# Designing a minibinder for YedK

The target is the abasic site processing protein YedK: MCGRFAQSQTREDYLALLAEDIERDIPYDPEPIGRYNVAPGTKVLLLSERDEHLHLDPVFWGYAPGWWDKPPLINARVETAATSRMFKPLWQHGRAICFADGWFEWKKEGDKKQPFFIYRADGQPIFMAAIGSTPFERGDEAEGFLIVTAAADQGLVDIHDRRPLVLSPEAAREWMRQEISGKEASEIAASGCVPANQFSWHPVSRAVGNVKNQGAELIQPV

The starting binder is: MSEIEEFAELLAKYAKDLDEAIEAVRKIISEENEDDKFDDFDSLIYDPDDEPEEYDILASYAAFLTTKYADNAREFLKELLKALEELR

Modelled complex:
């Protein structure tokens, strides 16, 4: 499960890696986003395409449609999301990108779990595939977005058996295209996933477990 | 039914041994470092290879409860323990 991540840099730090083949309707803001411990149930800046522009909206991390009588879900498995009753409409019409510095995973070590921060070895930000309920700009408090997950591959599987579906910058741009089919989206998910050997990780303070802690030290090695 | 009681029922359904789950919660309650309670709470979730959708429900539920009860972790865990003991 991908349940925590850092989104700390400026909007332009993330956007500069994406192709400029489409207009952006994203107000200029040079301030770092500055979030080092992003948790489910909060609003997260989410990148999507609509009306032939890229947009960046604060969107609820979670998805609980009106017929769902349990707490919101935060992840959707790439293996089943395209055909799932719950996720198929989002796969077809609500594809988005949650960009980040990296994500946290907890590795079982004896009777405790050790948090690790996982990031690209080359220092680039990550682009996590997301699906969600449109229109994103409405700010819905229950029908937001989920992060798409995959089976962890070599290296990452030693930490946890699931990982976020991190796309290359090129695949992330394609993922957001409004005109592609759900089948084409599945092909992008399969071919555009950044493999585990392009990531590094290190243990971090167990303080990250508490969502109230938000300091930059939370991503530093311990 | 409260969300804590609902979570207790799901946790009990997928626990290998309810008495072991109860003892694990008691151990977490005794932990002095409040930040460690959040990581130790996640360790209660069993990941059944045969039922991946139910793991996702449990994991999402745990994530939201961690956020909701961040200020009151001890009281939350005591209520969870009570709910688990009532299921025994």
């Amino acid at each position: 499960m991908c349940g925590r991540f850092a989104q700390s840099q400026t909007r332009e730090d993330y956007l500069a890696l994406l192709a400029e083949d489409i207009e952006r309707d994203i107000p200029y803001d040079p301030e770092p986003i500055g979030r080092y411990n992003v948790a489910p149930g909060t609003k997260v800046l989410l990148l999507s395409e609509r009306d032939e522009h890229l947009h960046l909206d604060p969107v609820f991390w979670g998805y609980a449609p009106g017929w769902w009588d349990k707490p919101p879900l935060i992840n959707a498995r790439v293996e089943t999301a395209a055909t799932s009753r719950m996720f198929k409409p989002l796969w077809q019409h609500g594809r988005a990108i949650c960009f980040a510095d990296g994500w946290f995973e907890w590795k079982k070590e004896g009777d405790k779990k050790q948090p690790f921060f996982i990031y690209r070895a080359d220092g680039q930000p990550i682009f996590m595939a997301a699906i969600g309920s449109t229109p994103f700009e409405r700010g819905d408090e229950a029908e937001g977005f989920l992060i798409v997950t995959a089976a962890a591959d070599q290296g990452l599987v030693d930490i946890h058996d699931r990982r976020p579906l991190v796309l290359s910058p090129e695949a992330a741009r394609e993922w957001m295209r409004q005109e592609i089919s759900g089948k084409e989206a599945s092909e992008i998910a399969a071919s555009g996933c950044v493999p585990a050997n392009q990531f590094s990780w290190h243990p971090v303070s167990r303080a990250v477990g508490n969502v109230k802690n938000q300091g930059a030290e939370l991503i530093q090695p311990v | 039914m409260s969300e804590i009681e609902e979570f207790a029922e799901l946790l009990a359904k997928y626990a290998k041994d309810l008495d072991e789950a109860i003892e694990a919660v008691r151990k977490i309650i005794s932990e002095e470092n409040e930040d460690d309670k959040f990581d130790d709470f996640d360790s209660l979730i069993y990941d059944p290879d045969d039922e991946p959708e139910e793991y996702d429900i449990l994991a999402s539920y745990a994530a939201f409860l961690t956020t909701k009860y961040a200020d009151n972790a001890r009281e939350f865990l005591k209520e969870l323990l009570k709910a688990l003991e009532e299921l025994r």

Every effect reported here rests on a computed assessment of a modelled interface, so neither structures nor outcomes are measured.

Mutant 1. What happens when the starting binder takes F38->E, D56->V and A63->M? Prediction: It comes out far behind. Originally, F38 rests against target G209 and N210, D56 forms a salt bridge with target R77, and A63 sits on target P40. The mutant cannot be placed reliably, so no single mutation can be blamed. The starting binder remains the working design.

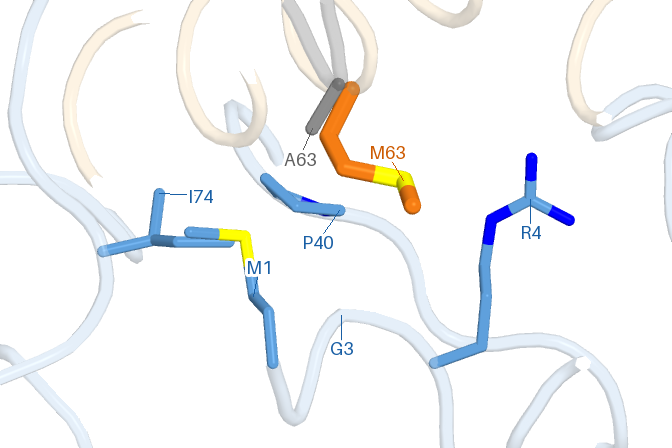
A63->M beside target M1, P40 and I74, with the old side chain gray, the new one orange and target residues blue. Here and below, any dashes link polar atoms that lie close in one sampled model; the text follows the consensus of the predictions, so the two can differ.

Mutant 2. How do F38->L, D47->N and D56->G fare? Prediction: Predicted binding is reduced, and the mutations are dropped. L38 loses touch with target G209 and N210, and G56 gives up the salt bridge to target R77. N47 removes a negative charge near target D161, but that relief apparently cannot cover the losses.

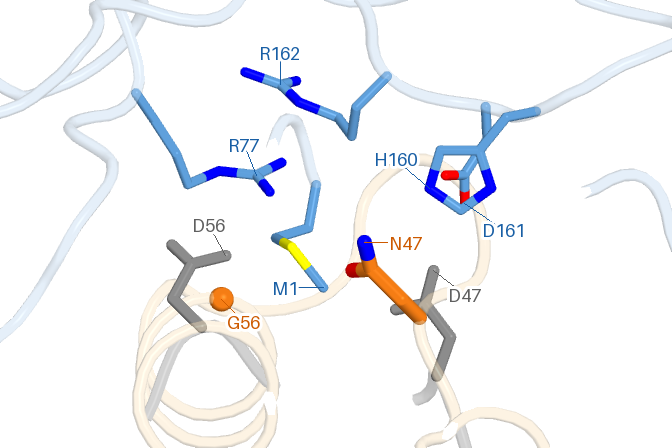
D47->N and D56->G near target R77, H160 and D161.

Mutant 3. What follows from D39->S, I57->G and F64->Y? Prediction: The mutant falls far behind and is discarded. In the working design, D39 engages target W106 and R206, I57 lies against target W68 and K70, and F64 covers a largely nonpolar patch around target P40, P72 and I74. No dependable arrangement emerges for the mutant, leaving the cause open.

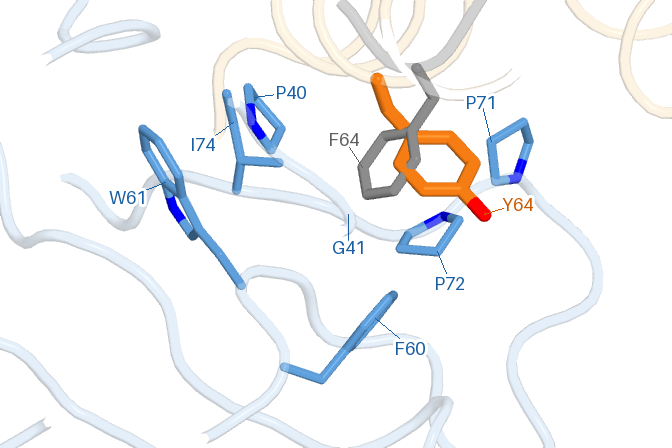
F64->Y among target P40, F60, P72 and I74.

Mutant 4. What is the effect of D47->K, P52->A and F64->Q? Prediction: Predicted binding is essentially unchanged, and the working design stays. K47 turns a repulsion with target D161 into a salt bridge, while A52 still touches target R77. Q64 covers less of the nonpolar patch but hydrogen-bonds to the backbone of target P72. Gains and losses may cancel.

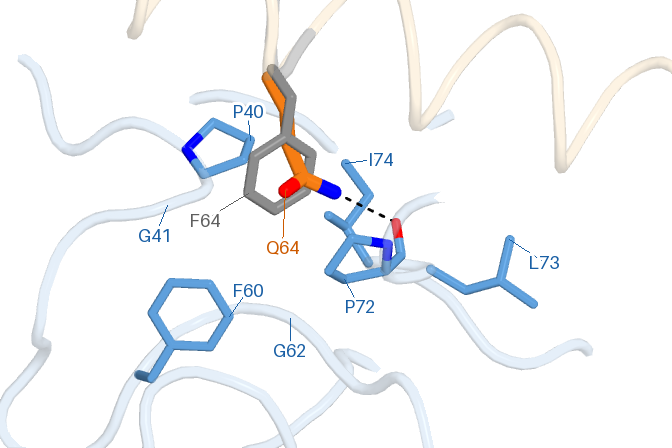
F64->Q beside target P40, P72 and I74.

Mutant 5. What does D56->E do alone? Prediction: It comes out behind, so aspartate stays. This helix 4 position still pairs with target R77, but elsewhere binder D40 loses its salt bridge to target K112. The longer side chain may nudge the binder out of register, suggesting that charge alone is insufficient here.

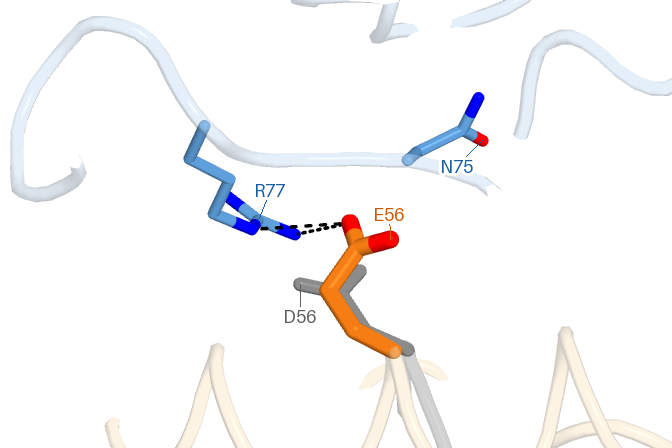
D56->E near target N75 and R77.

Mutant 6. What does D39->S do alone? Prediction: Predicted binding is greatly improved, and this becomes the working design. In helix 3, S39 keeps the hydrogen bond to target W106 and trades a salt bridge with target R206 for a hydrogen bond to that residue's backbone. Binder D35 and S43 also settle against target N210 and K113, respectively, so the smaller side chain probably lets the helix sit closer. Mutant 3's setback now points toward I57->G, F64->Y or their combination.

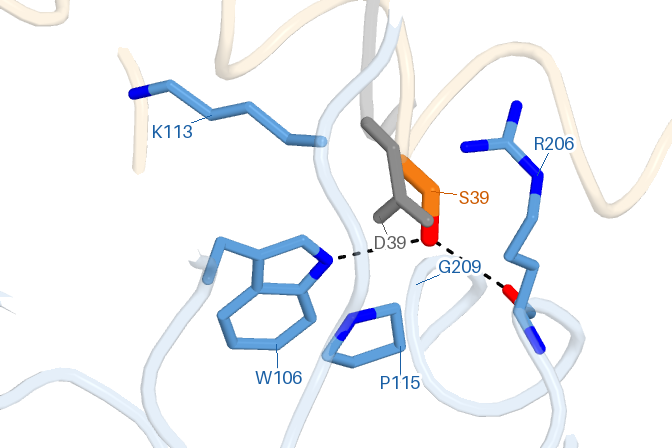
D39->S among target W106, R206 and G209.

Mutant 7. How do D42->I, S43->A and P52->G compare with the working design? Prediction: They come out ahead and are carried forward. Position 42 exchanges a salt bridge with target K113 for contact with target W106 and G209, plausibly because isoleucine suits the broad tryptophan ring. A43 stays against target K113, and G52 only grazes target R77. Their separate contributions are unknown.

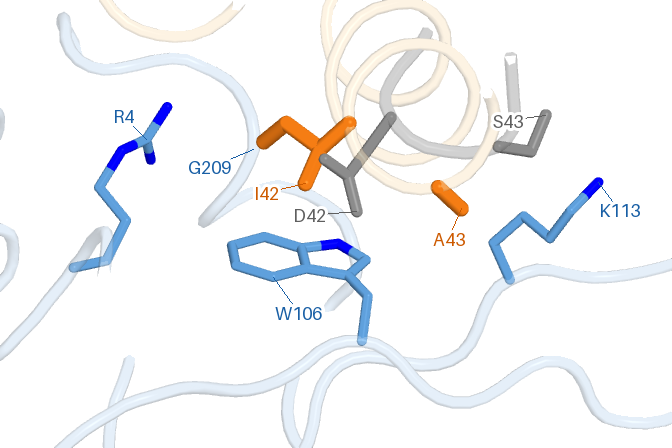
D42->I and S43->A near target W106, K113 and G209.

Mutant 8. What results from A43->S, D56->G and S60->N? Prediction: This combination reduces predicted binding and is set aside. S43 still meets target K113, and N60 preserves the hydrogen bond to the backbone of target I74, though with less packing. G56 cannot pair with target R77. That loss is a likely cause, consistent with earlier replacements of D56, but it is not isolated.

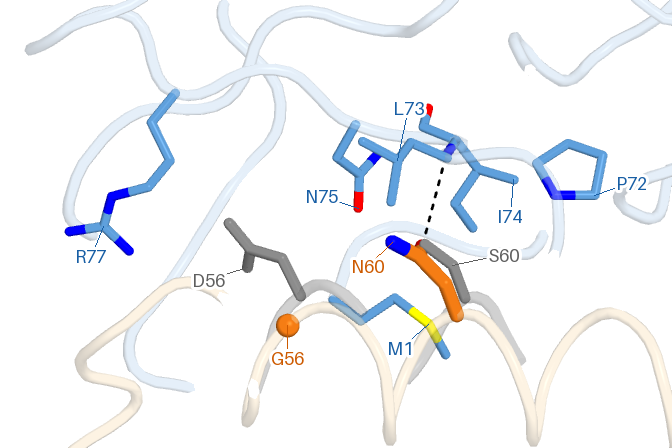
S60->N and D56->G along target L73, I74 and R77.

Mutant 9. Where do A24->E, E31->V and Y46->S leave the binder? Prediction: It moves ahead, and all three join the working design. E24 gives helix 2 a salt bridge to target K113, while position 31 remains marginal. In the loop, Y46 lay against target K108 and H160; S46 instead hydrogen-bonds to the backbone of target W106, a residue that binder A43 now touches too. The added charge pair, the smaller loop residue or both may help.

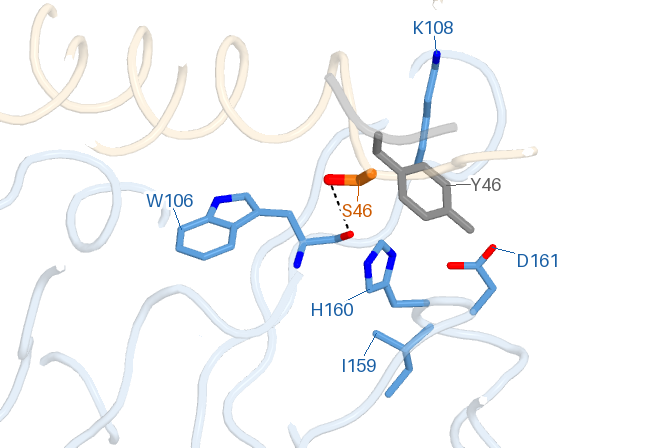
Y46->S beside target W106, K108 and H160.

Mutant 10. What about D35->L, S46->V and A59->Y? Prediction: The mutant comes out roughly level and is not adopted. V46 leans on target W106, and Y59 extends from target M1 to G3 and I74. However, L35 gives up the hydrogen bond to target N213, and binder E24 and D36 lose their salt bridges to target K113 and R206. Extra packing seems to offset the lost polar contacts.

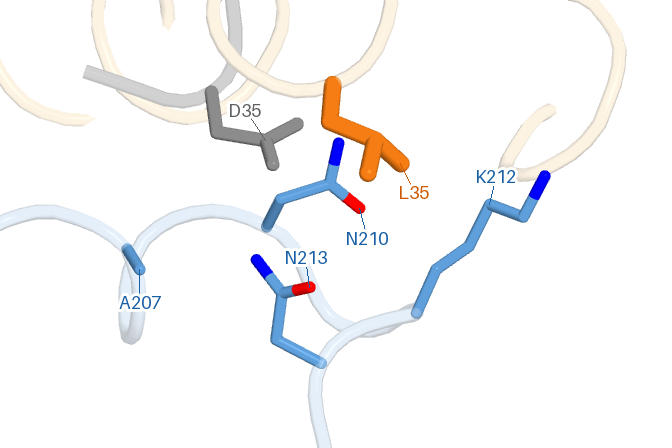
D35->L near target N210, K212 and N213.

Mutant 11. How does the binder respond to F38->L, A62->L and T67->Q? Prediction: Predicted binding improves, making this the working design. Here, unlike in mutant 2, L38 holds on to target G209 and N210. In helix 4, L62 merely brushes target M1, while Q67 keeps target V211, reaches target A39 and hydrogen-bonds to the backbone of target P40. Binder D50 also gains a salt bridge to target R162. Glutamine's reach may matter, although the credit cannot be divided.

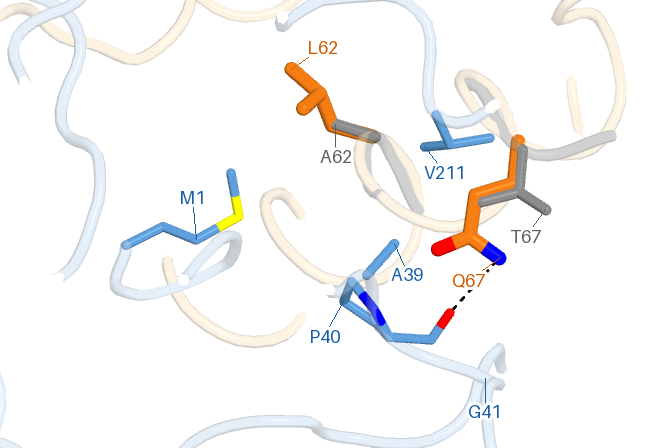
T67->Q and A62->L with target M1, A39, P40 and V211.

Mutant 12. What happens with D36->P, D50->N and L62->K? Prediction: Predicted binding is sharply reduced, and none is kept. D36 had paired with target R206, and D50 with target R77 and R162. None of the new residues makes a lasting contact. Removing acids that face arginines is probably costly, and proline may also distort helix 3.

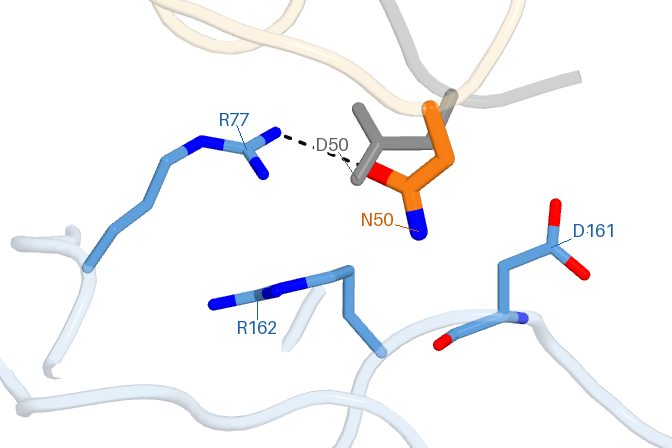
D50->N beside target R77, D161 and R162.

Mutant 13. How do D35->V, I57->M and L62->I perform? Prediction: They land far behind, so the working design stands. V35 touches target A207 and N210 but cannot reproduce aspartate's hydrogen bonds to target N210 and N213. M57 and I62 keep their predecessors' partners. Since mutant 10 replaced D35 without a net penalty, those bonds hardly explain the whole drop; placing beta-branched valine and isoleucine in helices may contribute.

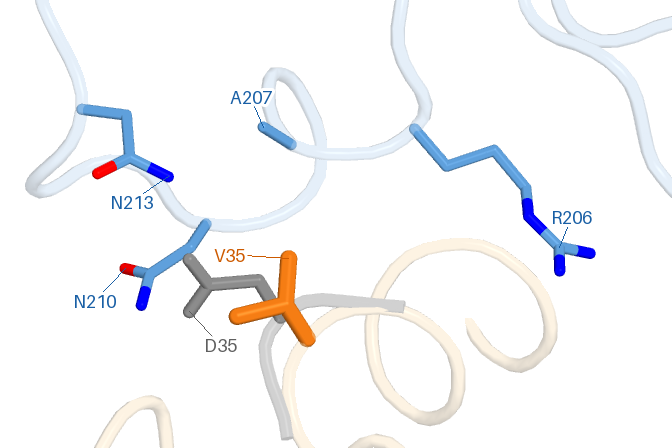
D35->V near target A207, N210 and N213.

Mutant 14. What comes of D50->A, S60->G and Q67->N? Prediction: There is little change in predicted binding, and the mutations are left out. A50 loses the salt bridges to target R77 and R162, G60 only skims target P71 and P72, and N67 retains the bond to the backbone of target P40. New contacts, including binder L44 against target K108, may compensate. Losing D50's charge therefore seems insufficient to explain mutant 12.

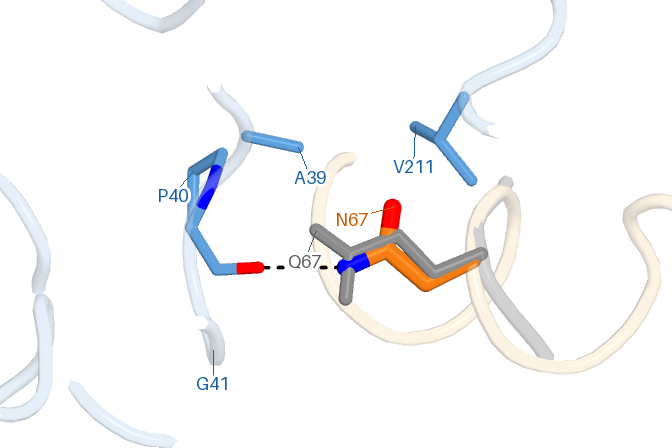
Q67->N among target A39, P40 and V211.

Mutant 15. What is the outcome of D35->E, D36->E and A70->N? Prediction: The mutant comes out behind and is dropped. E35 still bonds to target N210 and N213, E36 still pairs with target R206, and N70 bonds to target N210 and V211. Elsewhere, contacts with target K113, W106 and R77 are lost. As in mutant 5, longer side chains may preserve local partners while disturbing the wider fit.

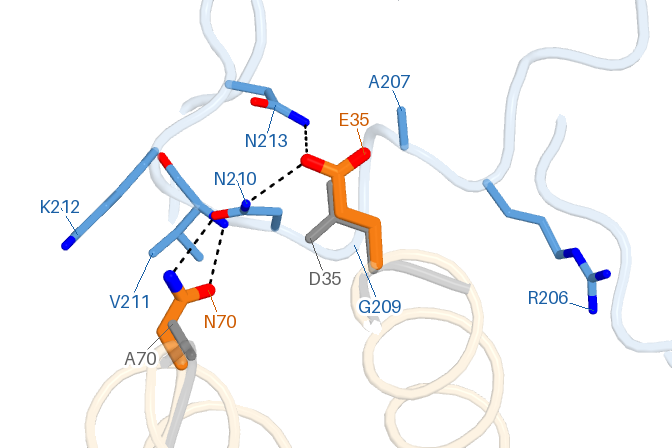
D35->E and A70->N beside target N210, V211 and N213.

Mutant 16. What do D40->S, I42->L and D47->E bring? Prediction: Predicted binding is reduced, leaving the working design in place. S40 replaces a salt bridge to target R206 with a hydrogen bond and no longer touches target K113. L42 still meets target W106 and G209, while E47 approaches the like-charged target D161. Binder D50 also loses bonds to target R77 and D161. Poorer charge matching is a possible explanation.

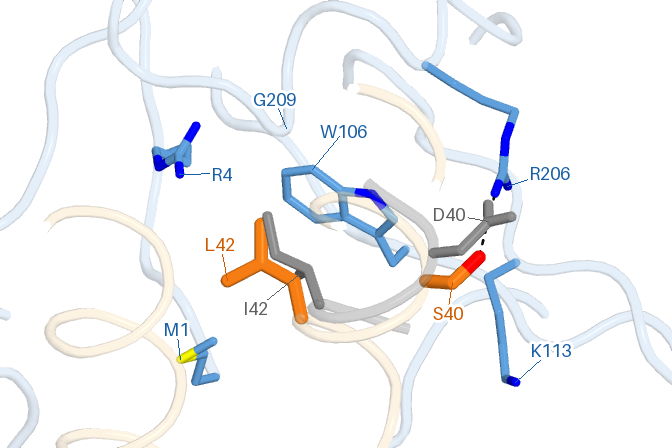
I42->L and D40->S near target W106, K113 and R206.

Mutant 17. How does F64->M fare by itself? Prediction: It comes out about even, and F64 is retained. Methionine keeps contact with target P71 but leaves target P40, G41, P72 and I74. The contacts do not explain this tolerance, though mutant 4 also suggests that the ring is dispensable.

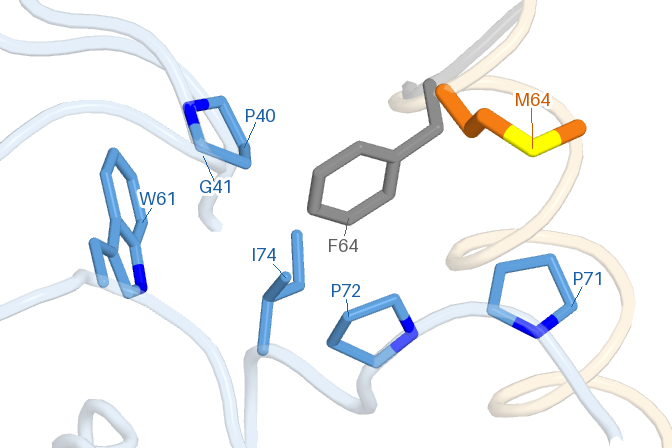
F64->M among target P40, P71, P72 and I74.

Mutant 18. What does S46->A change? Prediction: Predicted binding is effectively unchanged, so S46 stays. Both residues rest against target W106, and the backbone of A46 adds a hydrogen bond to target H160 while some helix 4 contacts fade. The serine hydroxyl appears unnecessary.

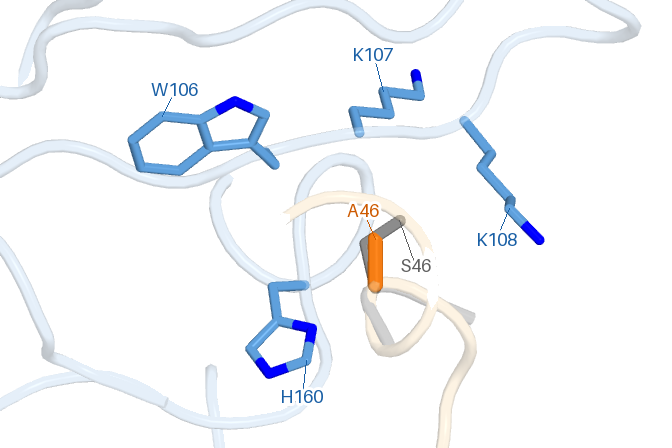
S46->A beside target W106, K108 and H160.

The best design overall is mutant 11, far ahead of the start in the prediction: MSEIEEFAELLAKYAKDLDEAIEEVRKIISVENEDDKLSDFIALISDPDDEGEEYDILASYLAFLTQKYADNAREFLKELLKALEELR

It carries A24->E, E31->V, F38->L, D39->S, D42->I, S43->A, Y46->S, P52->G, A62->L and T67->Q.

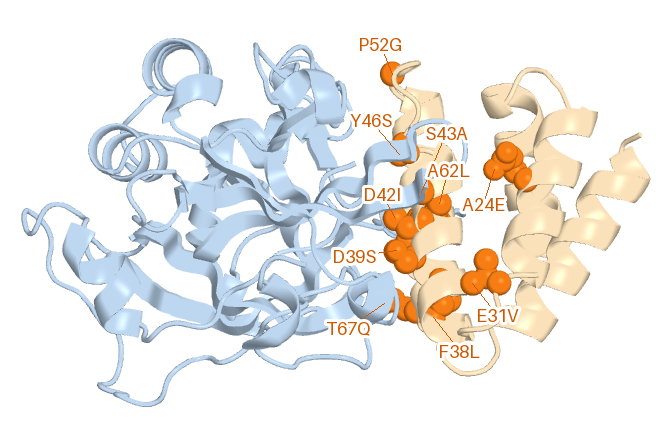
The final complex, with the target pale blue, the binder pale orange and side chains that differ from the start as orange spheres.

Against YedK, the predictions favor a closely seated helix 3 along target W106, R206 and G209. The clearest preference is for small, polar serine over aspartate at binder position 39. With support only from combined mutations, they also favor nonpolar residues at binder positions 38 and 42, small ones at 43 and 46, and glutamate at 24 facing target K113. Aspartates suit binder positions 36 and 40, opposite target R206, and position 35, opposite target N210 and N213.

On helix 4, the predictions favor aspartate at 56 for target R77, where even glutamate falls behind. The best design also keeps I57 against target W68 and K70, and an amide at 67 that reaches the backbone of target P40. Binder positions 50 and 64 are more tolerant than their contacts suggest. The changes to avoid, as modelled, are replacing D56 and, less certainly, lengthening helix 3's aspartates, removing the acids facing target R206, or introducing proline at 36, valine at 35 or glycine at 57.